# Fitting a nanobody to the helical face of an N-acetyltransferase

The surface this nanobody covers is built around one helix of an N-acetyltransferase from Comamonadaceae. The helix presents a row of hydrophobic side chains, with acidic residues toward its far end. Beside it lie an arginine on a second helix and the last few residues of the target chain.

Target sequence: MREQLRMKRPSYWEMAIWHKNTLCGLVLGKPSQKRTRLYIEGIEGNPAQHPLKGKIIAIALIASEMYADSIGCDQVWLVEPDPLLLDTYKRAGYNLVLPNKLLKRVFRLKSFATKEL

Starting nanobody (VHH, 124 residues): QVQLVESGGGLVQAGGSLRLSCAASRRNEFIAAMAWFRQAPGKEREFVAKIILLVGRTTYGDSVKGRFTISRDNAEYLVYLQMDSLKPEDTAVYYCAAALSIFRSTSDEYFNYWGQGTQVTVSS

In silico complex, binder last:
Amino acid sequence: MREQLRMKRPSYWEMAIWHKNTLCGLVLGKPSQKRTRLYIEGIEGNPAQHPLKGKIIAIALIASEMYADSIGCDQVWLVEPDPLLLDTYKRAGYNLVLPNKLLKRVFRLKSFATKEL
Amino acid sequence: QVQLVESGGGLVQAGGSLRLSCAASRRNEFIAAMAWFRQAPGKEREFVAKIILLVGRTTYGDSVKGRFTISRDNAEYLVYLQMDSLKPEDTAVYYCAAALSIFRSTSDEYFNYWGQGTQVTVSS
């Protein structure tokens, strides 16, 4: 019983980005089973006007990278990155893995943006 | 889009101190880390110090640990390098650099923007 409990890990990691009392963004991810990678599955900005408007992606990436480093991950992987943000991710040091539409449909491949820490 | 301007270089005697400053414009980009590198004539550029701006975590090159201190003023995207116990071997052009993301590596390839450099000369 105790050894099984010591091996269990949370399925998902969530991070909230606040400015004072305003929720400005959310990040959803999870570490890989061996904690070699942190998968980022969602980044959502608050659509309402707030002081961090336009900065949420950059803040989310930096905070996720710091978390990944703190738990021993060597890489951060953005799952199915938004096509409108690909240049943003490249500027932040991510490499893009973008299977074409046929490969994605036929083989159910995912797109990624990946970064070594 | 990011411009980095170093200041504070000069001539100082061995054992002396000097403080470098680097100012970064941040109009269009969120800077994750700032660093100092140096290059002496005929040598490759060498990592000196790095600071992660969000949390203030620092990393130092082995040759300067205990003598140099990097610090920040995040309100202005300003970083400083306090250089104490200077040696003639510290003579170099010092460059400020900025990165848009976080890397464990201290290789200069991970830094997106660079200043023009400021000369530091340590006389014996």
């Amino acid at each position: 019983m105790r050894e099984q409990l010591r091996m269990k890990r949370p399925s998902y990691w969530e991070m909230a980005i606040w400015h004072k009392n305003t929720l400005c963004g959310l990040v959803l991810g999870k570490p890989s089973q061996k904690r070699t990678r942190l998968y980022i599955e969602g980044i959502e900005g608050n659509p309402a006007q707030h002081p961090l408007k336009g900065k949420i992606i950059a803040i989310a990436l930096i905070a996720s990278e710091m978390y990944a480093d703190s738990i021993g991950c060597d890489q951060v992987w953005l799952v199915e990155p938004d096509p409108l943000l690909l240049d943003t991710y490249k500027r932040a040091g991510y490499n893009l893995v973008l299977p074409n539409k046929l490969l994605k449909r036929v083989f159910r491949l995912k797109s990624f943006a990946t970064k070594e820490l | 889009q990011v411009q980095l301007v170093e200041s504070g270089g000069g001539l100082v005697q061995a054992g002396g101190s000097l403080r470098l400053s680097c100012a970064a414009s941040r109009r269009n980009e969120f800077i994750a880390a700032m660093a100092w590198f140096r290059q002496a004539p005929g040598k490759e550029r060498e990592f000196v110090a790095k600071i992660i701006l969000l949390v203030g975590r620092t990393t130092y090159g082995d040759s300067v640990k205990g003598r140099f201190t990097i610090s920040r003023d995040n309100a202005e995207y300003l970083v400083y390098l306090q250089m104490d116990s200077l040696k003639p071997e510290d003579t170099a052009v010092y460059y400020c650099a900025a990165a848009l993301s976080i890397f464990r590596s201290t290789s200069d390839e991970y830094f997106n923007y660079w200043g023009q450099g400021t000369q530091v000369t340590v006389s014996s």

Every structure and every effect on binding described here comes from computation, not from experiment. Residues are numbered sequentially along each chain, without an antibody numbering scheme.

All three binding loops take part in the starting model. CDR1 lies against the target's A58, I59 and I62 and reaches across to R91. CDR2 meets the target's M66 and D69, while CDR3 runs from R91 past the main helix to K115 and L117. Each candidate carries one mutation and is compared with the incumbent, the best design up to that point.

## Around the target's R91 and L117

The first candidate changes L to D at position 100 of CDR3, which is expected to hurt binding. In the incumbent, the binder's L100 rests against the target's R91. An aspartate might seem a natural partner for arginine, but the model can no longer place the nanobody with confidence. Arginine has a hydrocarbon stem as well as a charged tip, and this position probably suits a nonpolar side chain that can lie along it.

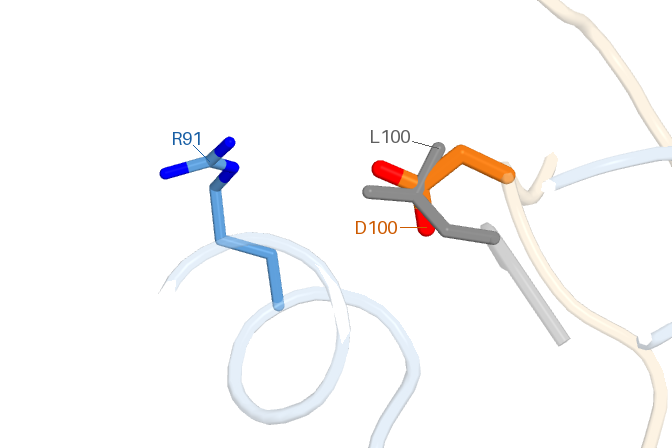
L to D at position 100 beside the target's R91, with the old side chain in gray, the new one in orange and the target in blue. The close-ups each come from a single predicted structure, whose polar contacts are dashed; the description keeps to bonds found in a majority of the models.

Further along CDR3, S to W at position 105 is also expected to hurt. The binder's serine only grazes the target's L117. Tryptophan could in principle turn that into a broad hydrophobic contact, yet no reliable pose emerges. The large ring may simply not fit beside the end of the target chain.

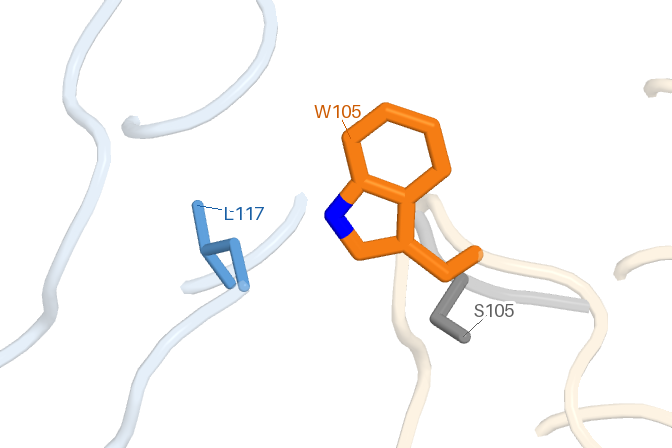
S to W at position 105 near the target's L117, with the variant laid onto the earlier design's pose.

In CDR1, a candidate with E to T at position 29 comes out with weaker predicted binding. The binder's E29 forms a salt bridge with the target's R91. Threonine is shorter and uncharged, so it cannot reproduce that pairing, and the placement of the nanobody becomes uncertain. The salt bridge appears to help hold CDR1 in position.

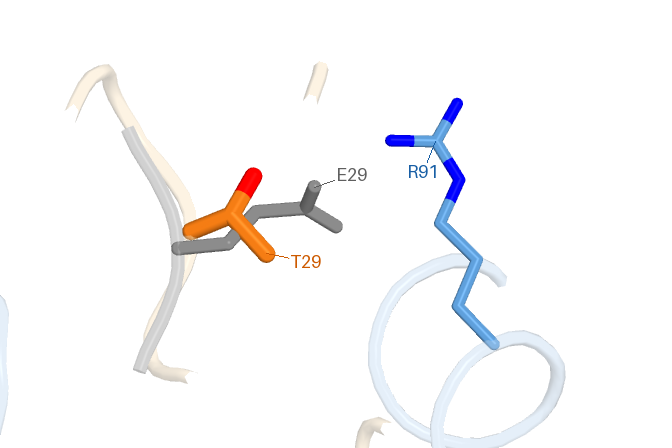
E to T at position 29, shown with the target's R91.

Changing A to S at position 99 in CDR3 is expected to make little difference. Neither residue keeps up a contact with the target, so the added hydroxyl has no evident partner across the interface. A tie does not displace the incumbent, and alanine stays.

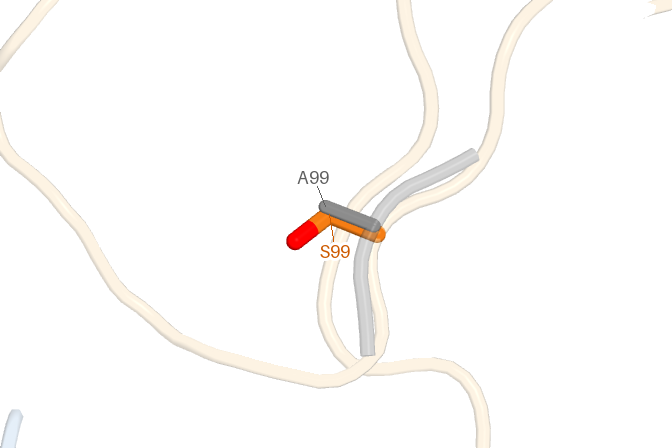
A to S at position 99, with no target residue close enough to be drawn.

Next comes Y to N at position 113, at the end of CDR3, and it is expected to hurt. The binder's tyrosine makes a hydrogen bond to the target's R91. Asparagine can form hydrogen bonds too, but it has much less reach and no ring, and the model fails to settle on a convincing complex. Polarity alone seems insufficient here. The starting design remains the incumbent.

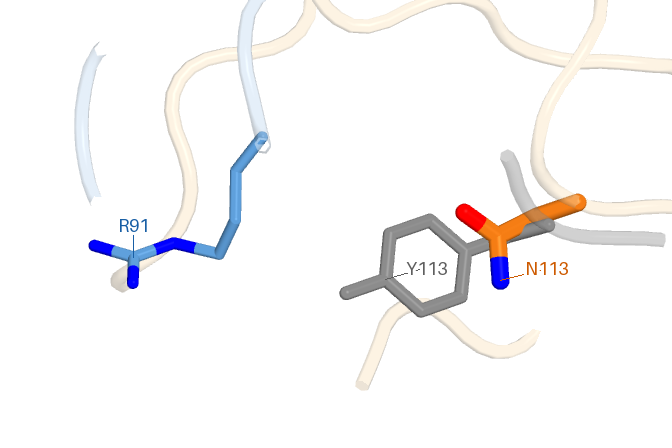
Y to N at position 113, shown with the target's R91.

## CDR3 beside the target's K115

S to G at position 101 is expected to help. The binder's serine sits against the target's A92 and hydrogen-bonds to both that residue's backbone and K115. Glycine gives up those bonds and only brushes E65, A92 and K115, so the contacts do not explain the gain. One possibility is that glycine, which allows backbone angles other residues cannot easily adopt, lets the loop sit more comfortably. This candidate becomes the incumbent, and G101 is carried forward.

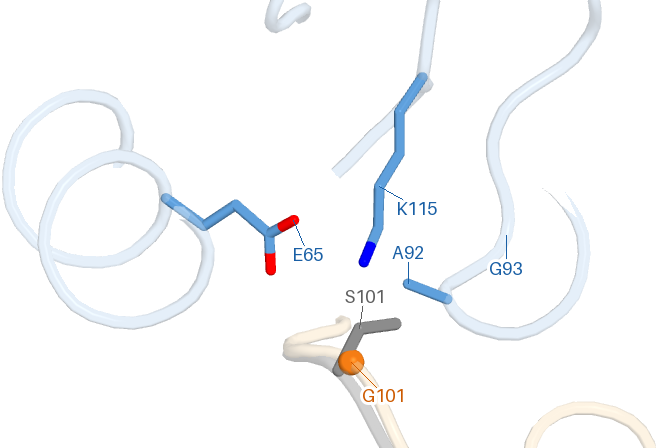
S to G at position 101 among the target's E65, A92, G93 and K115.

Two residues along, F to L at position 103 is expected to hurt badly. The binder's phenylalanine lies against the target's K115, and with leucine there is no dependable pose. Both side chains are hydrophobic, but a flat aromatic face can cover a lysine's long stem and interact favorably with its charge. Branched leucine probably does neither as well.

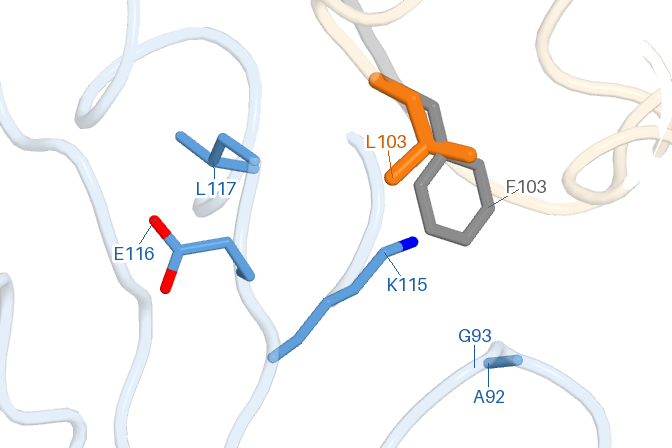
F to L at position 103, shown with the target's A92, G93, K115, E116 and L117.

## CDR2 and CDR3, from the target's M66 across to R91

With V to D at position 55 in CDR2, the prediction is that the mutation helps. The binder's valine leans on the target's M66, and aspartate keeps that contact. Elsewhere, the binder's F103 gains a contact with the target's G93. No salt bridge appears for the new charge, so the cause is unclear. The position may be exposed enough for a carboxylate to face water while the rest of the side chain touches methionine. The new incumbent carries both G101 and D55.

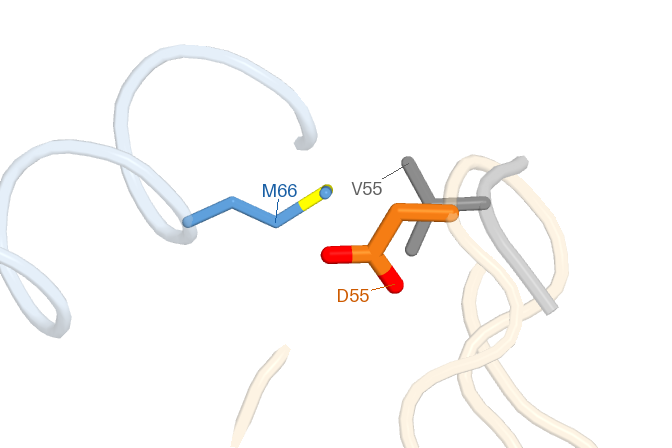
V to D at position 55 next to the target's M66.

Back in CDR3, N to R at position 112 is expected to hurt a great deal. The binder's asparagine hydrogen-bonds to the backbone of the target's R91, whereas arginine finds no lasting contact. The neighboring Y113 loses its own hydrogen bond to R91 as well. A long, positive side chain beside a target arginine plausibly brings both repulsion and crowding, disturbing more than its own position.

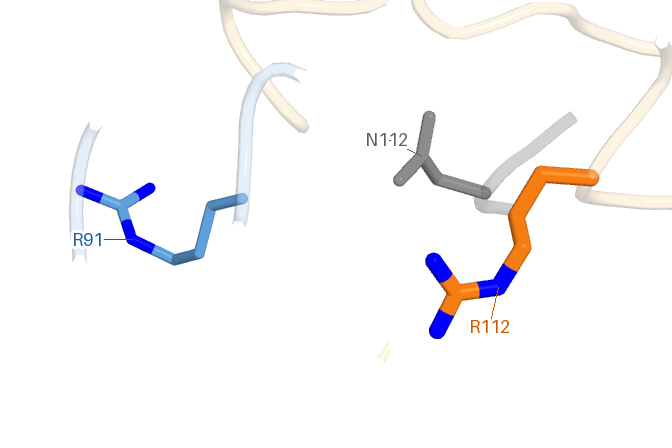
N to R at position 112, shown with the target's R91.

Predicted binding also falls sharply with I to K at position 102. The binder's isoleucine nestles against the target's I62, E65 and M66, while its backbone hydrogen-bonds to E65 and K115. Lysine keeps none of this and ends up against L117 as the whole pose shifts.

In that new arrangement, the binder's F30 leaves the target's I59 and I62 for I57 and L61, its E29 touches A58, and its R57 loses the salt bridge to D69. The likely lesson is that this largely nonpolar site does not welcome a charge, even with E65 nearby, and that I102 helps set the position of the whole nanobody.

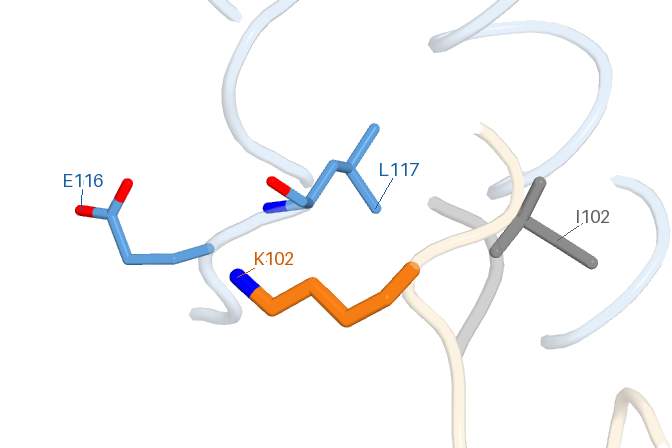
I to K at position 102 with the target's E116 and L117, the old binder laid onto the new pose.

R to G at position 57 in CDR2 is expected to leave binding about where it was. The binder's arginine forms a salt bridge with the target's D69, while glycine has no stable contact. Meanwhile, the binder's L54 picks up the target's A63. That gain may offset the loss, or the bridge may be worth little because the binder's R104 also pairs with D69. The incumbent keeps R57.

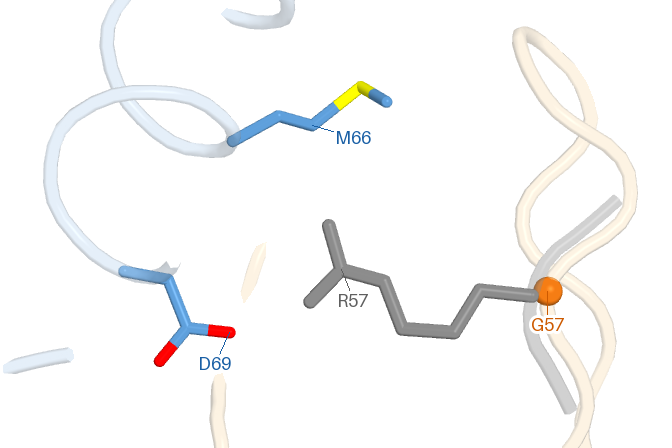
R to G at position 57, shown with the target's M66 and D69.

Position 55 changes again, this time D to S, and the mutation is expected to hurt. Where the binder's aspartate rests on the target's M66, the smaller serine hardly reaches it. Lost contact cannot be the whole story at this position, since valine also touches M66 and still trails aspartate. Together, the three variants suggest a preference for a side chain that reaches the methionine and is also polar or acidic. D55 stays.

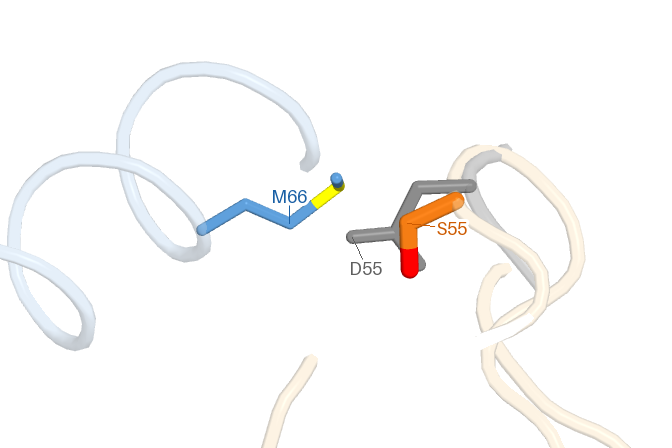
D to S at position 55 next to the target's M66.

## The helix around the target's I59 and I62, and the periphery

In CDR1, F to V at position 30 is expected to help. The incumbent's phenylalanine contacts the target's I59 and I62. Valine keeps both and also lies against K55 and A58, touching a longer stretch of the surface despite being smaller. A compact, branched side chain probably fits between the turns of the helix better than a rigid ring does. V30 joins D55 and G101 in the new incumbent.

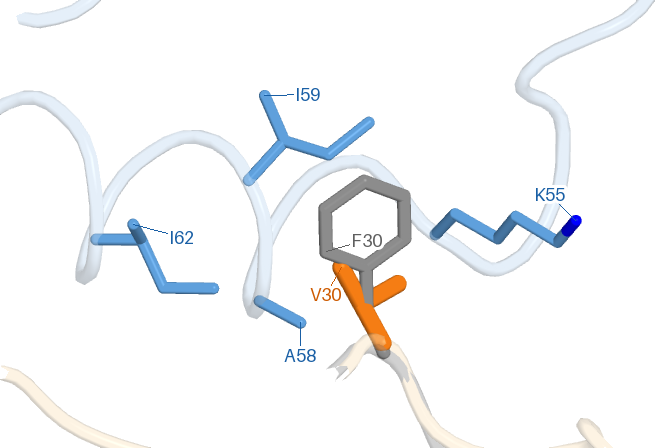
F to V at position 30 against the target's K55, A58, I59 and I62.

For L to F at position 54 in CDR2, the expected effect is roughly neutral. The binder's leucine covers the target's A63 and M66. Phenylalanine retains M66 but trades A63 for I59 and I62. The two seem to be comparable ways of covering the same hydrophobic strip, and the incumbent keeps its leucine.

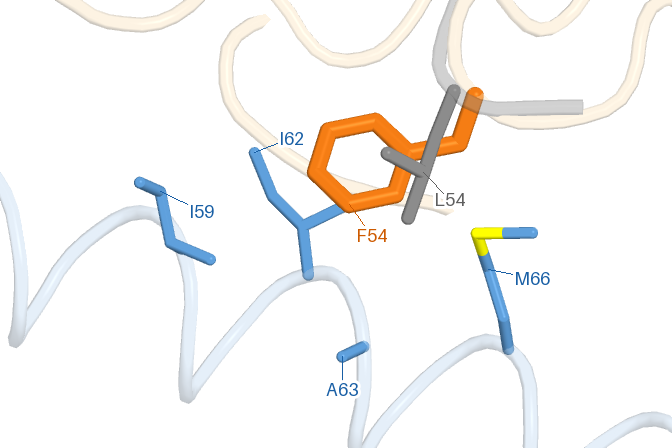
L to F at position 54, shown with the target's I59, I62, A63 and M66.

D to S at position 108 in CDR3 is expected neither to help nor to hurt appreciably. Neither side chain stays in touch with the target, which fits the small effect of removing this charge. The mutation is not kept.

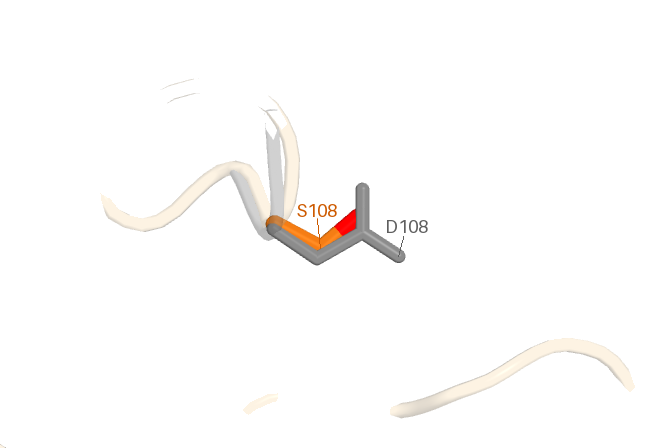
D to S at position 108, with no target residue near enough to be drawn.

## What this surface wants from a binder

The best design overall combines S to G at position 101, V to D at position 55 and F to V at position 30. It is predicted to bind far better than the starting nanobody, and its interface is modelled with confidence.

Final sequence: QVQLVESGGGLVQAGGSLRLSCAASRRNEVIAAMAWFRQAPGKEREFVAKIILLDGRTTYGDSVKGRFTISRDNAEYLVYLQMDSLKPEDTAVYYCAAALGIFRSTSDEYFNYWGQGTQVTVSS

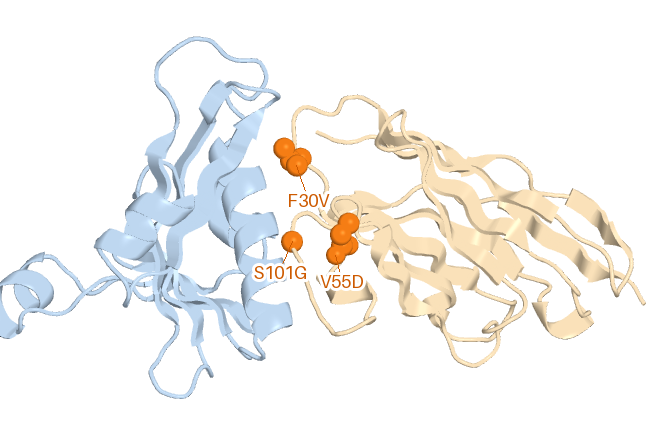
The whole final complex, with the target in pale blue, the binder in pale orange and the side chains that differ from the start as orange spheres.

Along the target's main helix, from A58 to M66, the predictions favor well-fitted hydrophobic side chains. The binder's I102 appears central, with compact V30 at one end and either leucine or phenylalanine at position 54. The binder's A32 and I52 add further cover. At position 55, beside the target's M66, aspartate is preferred over valine and serine.

Around the target's R91, they favor a set of complementary binder residues: acidic E29, nonpolar L100, and N112 and Y113 as hydrogen-bond partners. Near the target's K115, they favor glycine at binder position 101 and an aromatic ring at 103. The binder's R104 pairs with the target's D69 and D74 in the models, though no candidate tests it. Position 57 tolerates losing its salt bridge, and the small changes at 99 and 108 matter little.

The changes the predictions disfavor are a charge at binder position 100 or 102, arginine at 112, a bulky ring at 105, and smaller substitutes for E29, F103 or Y113. On this surface, a side chain's shape and placement appear to matter more than how many contacts it makes.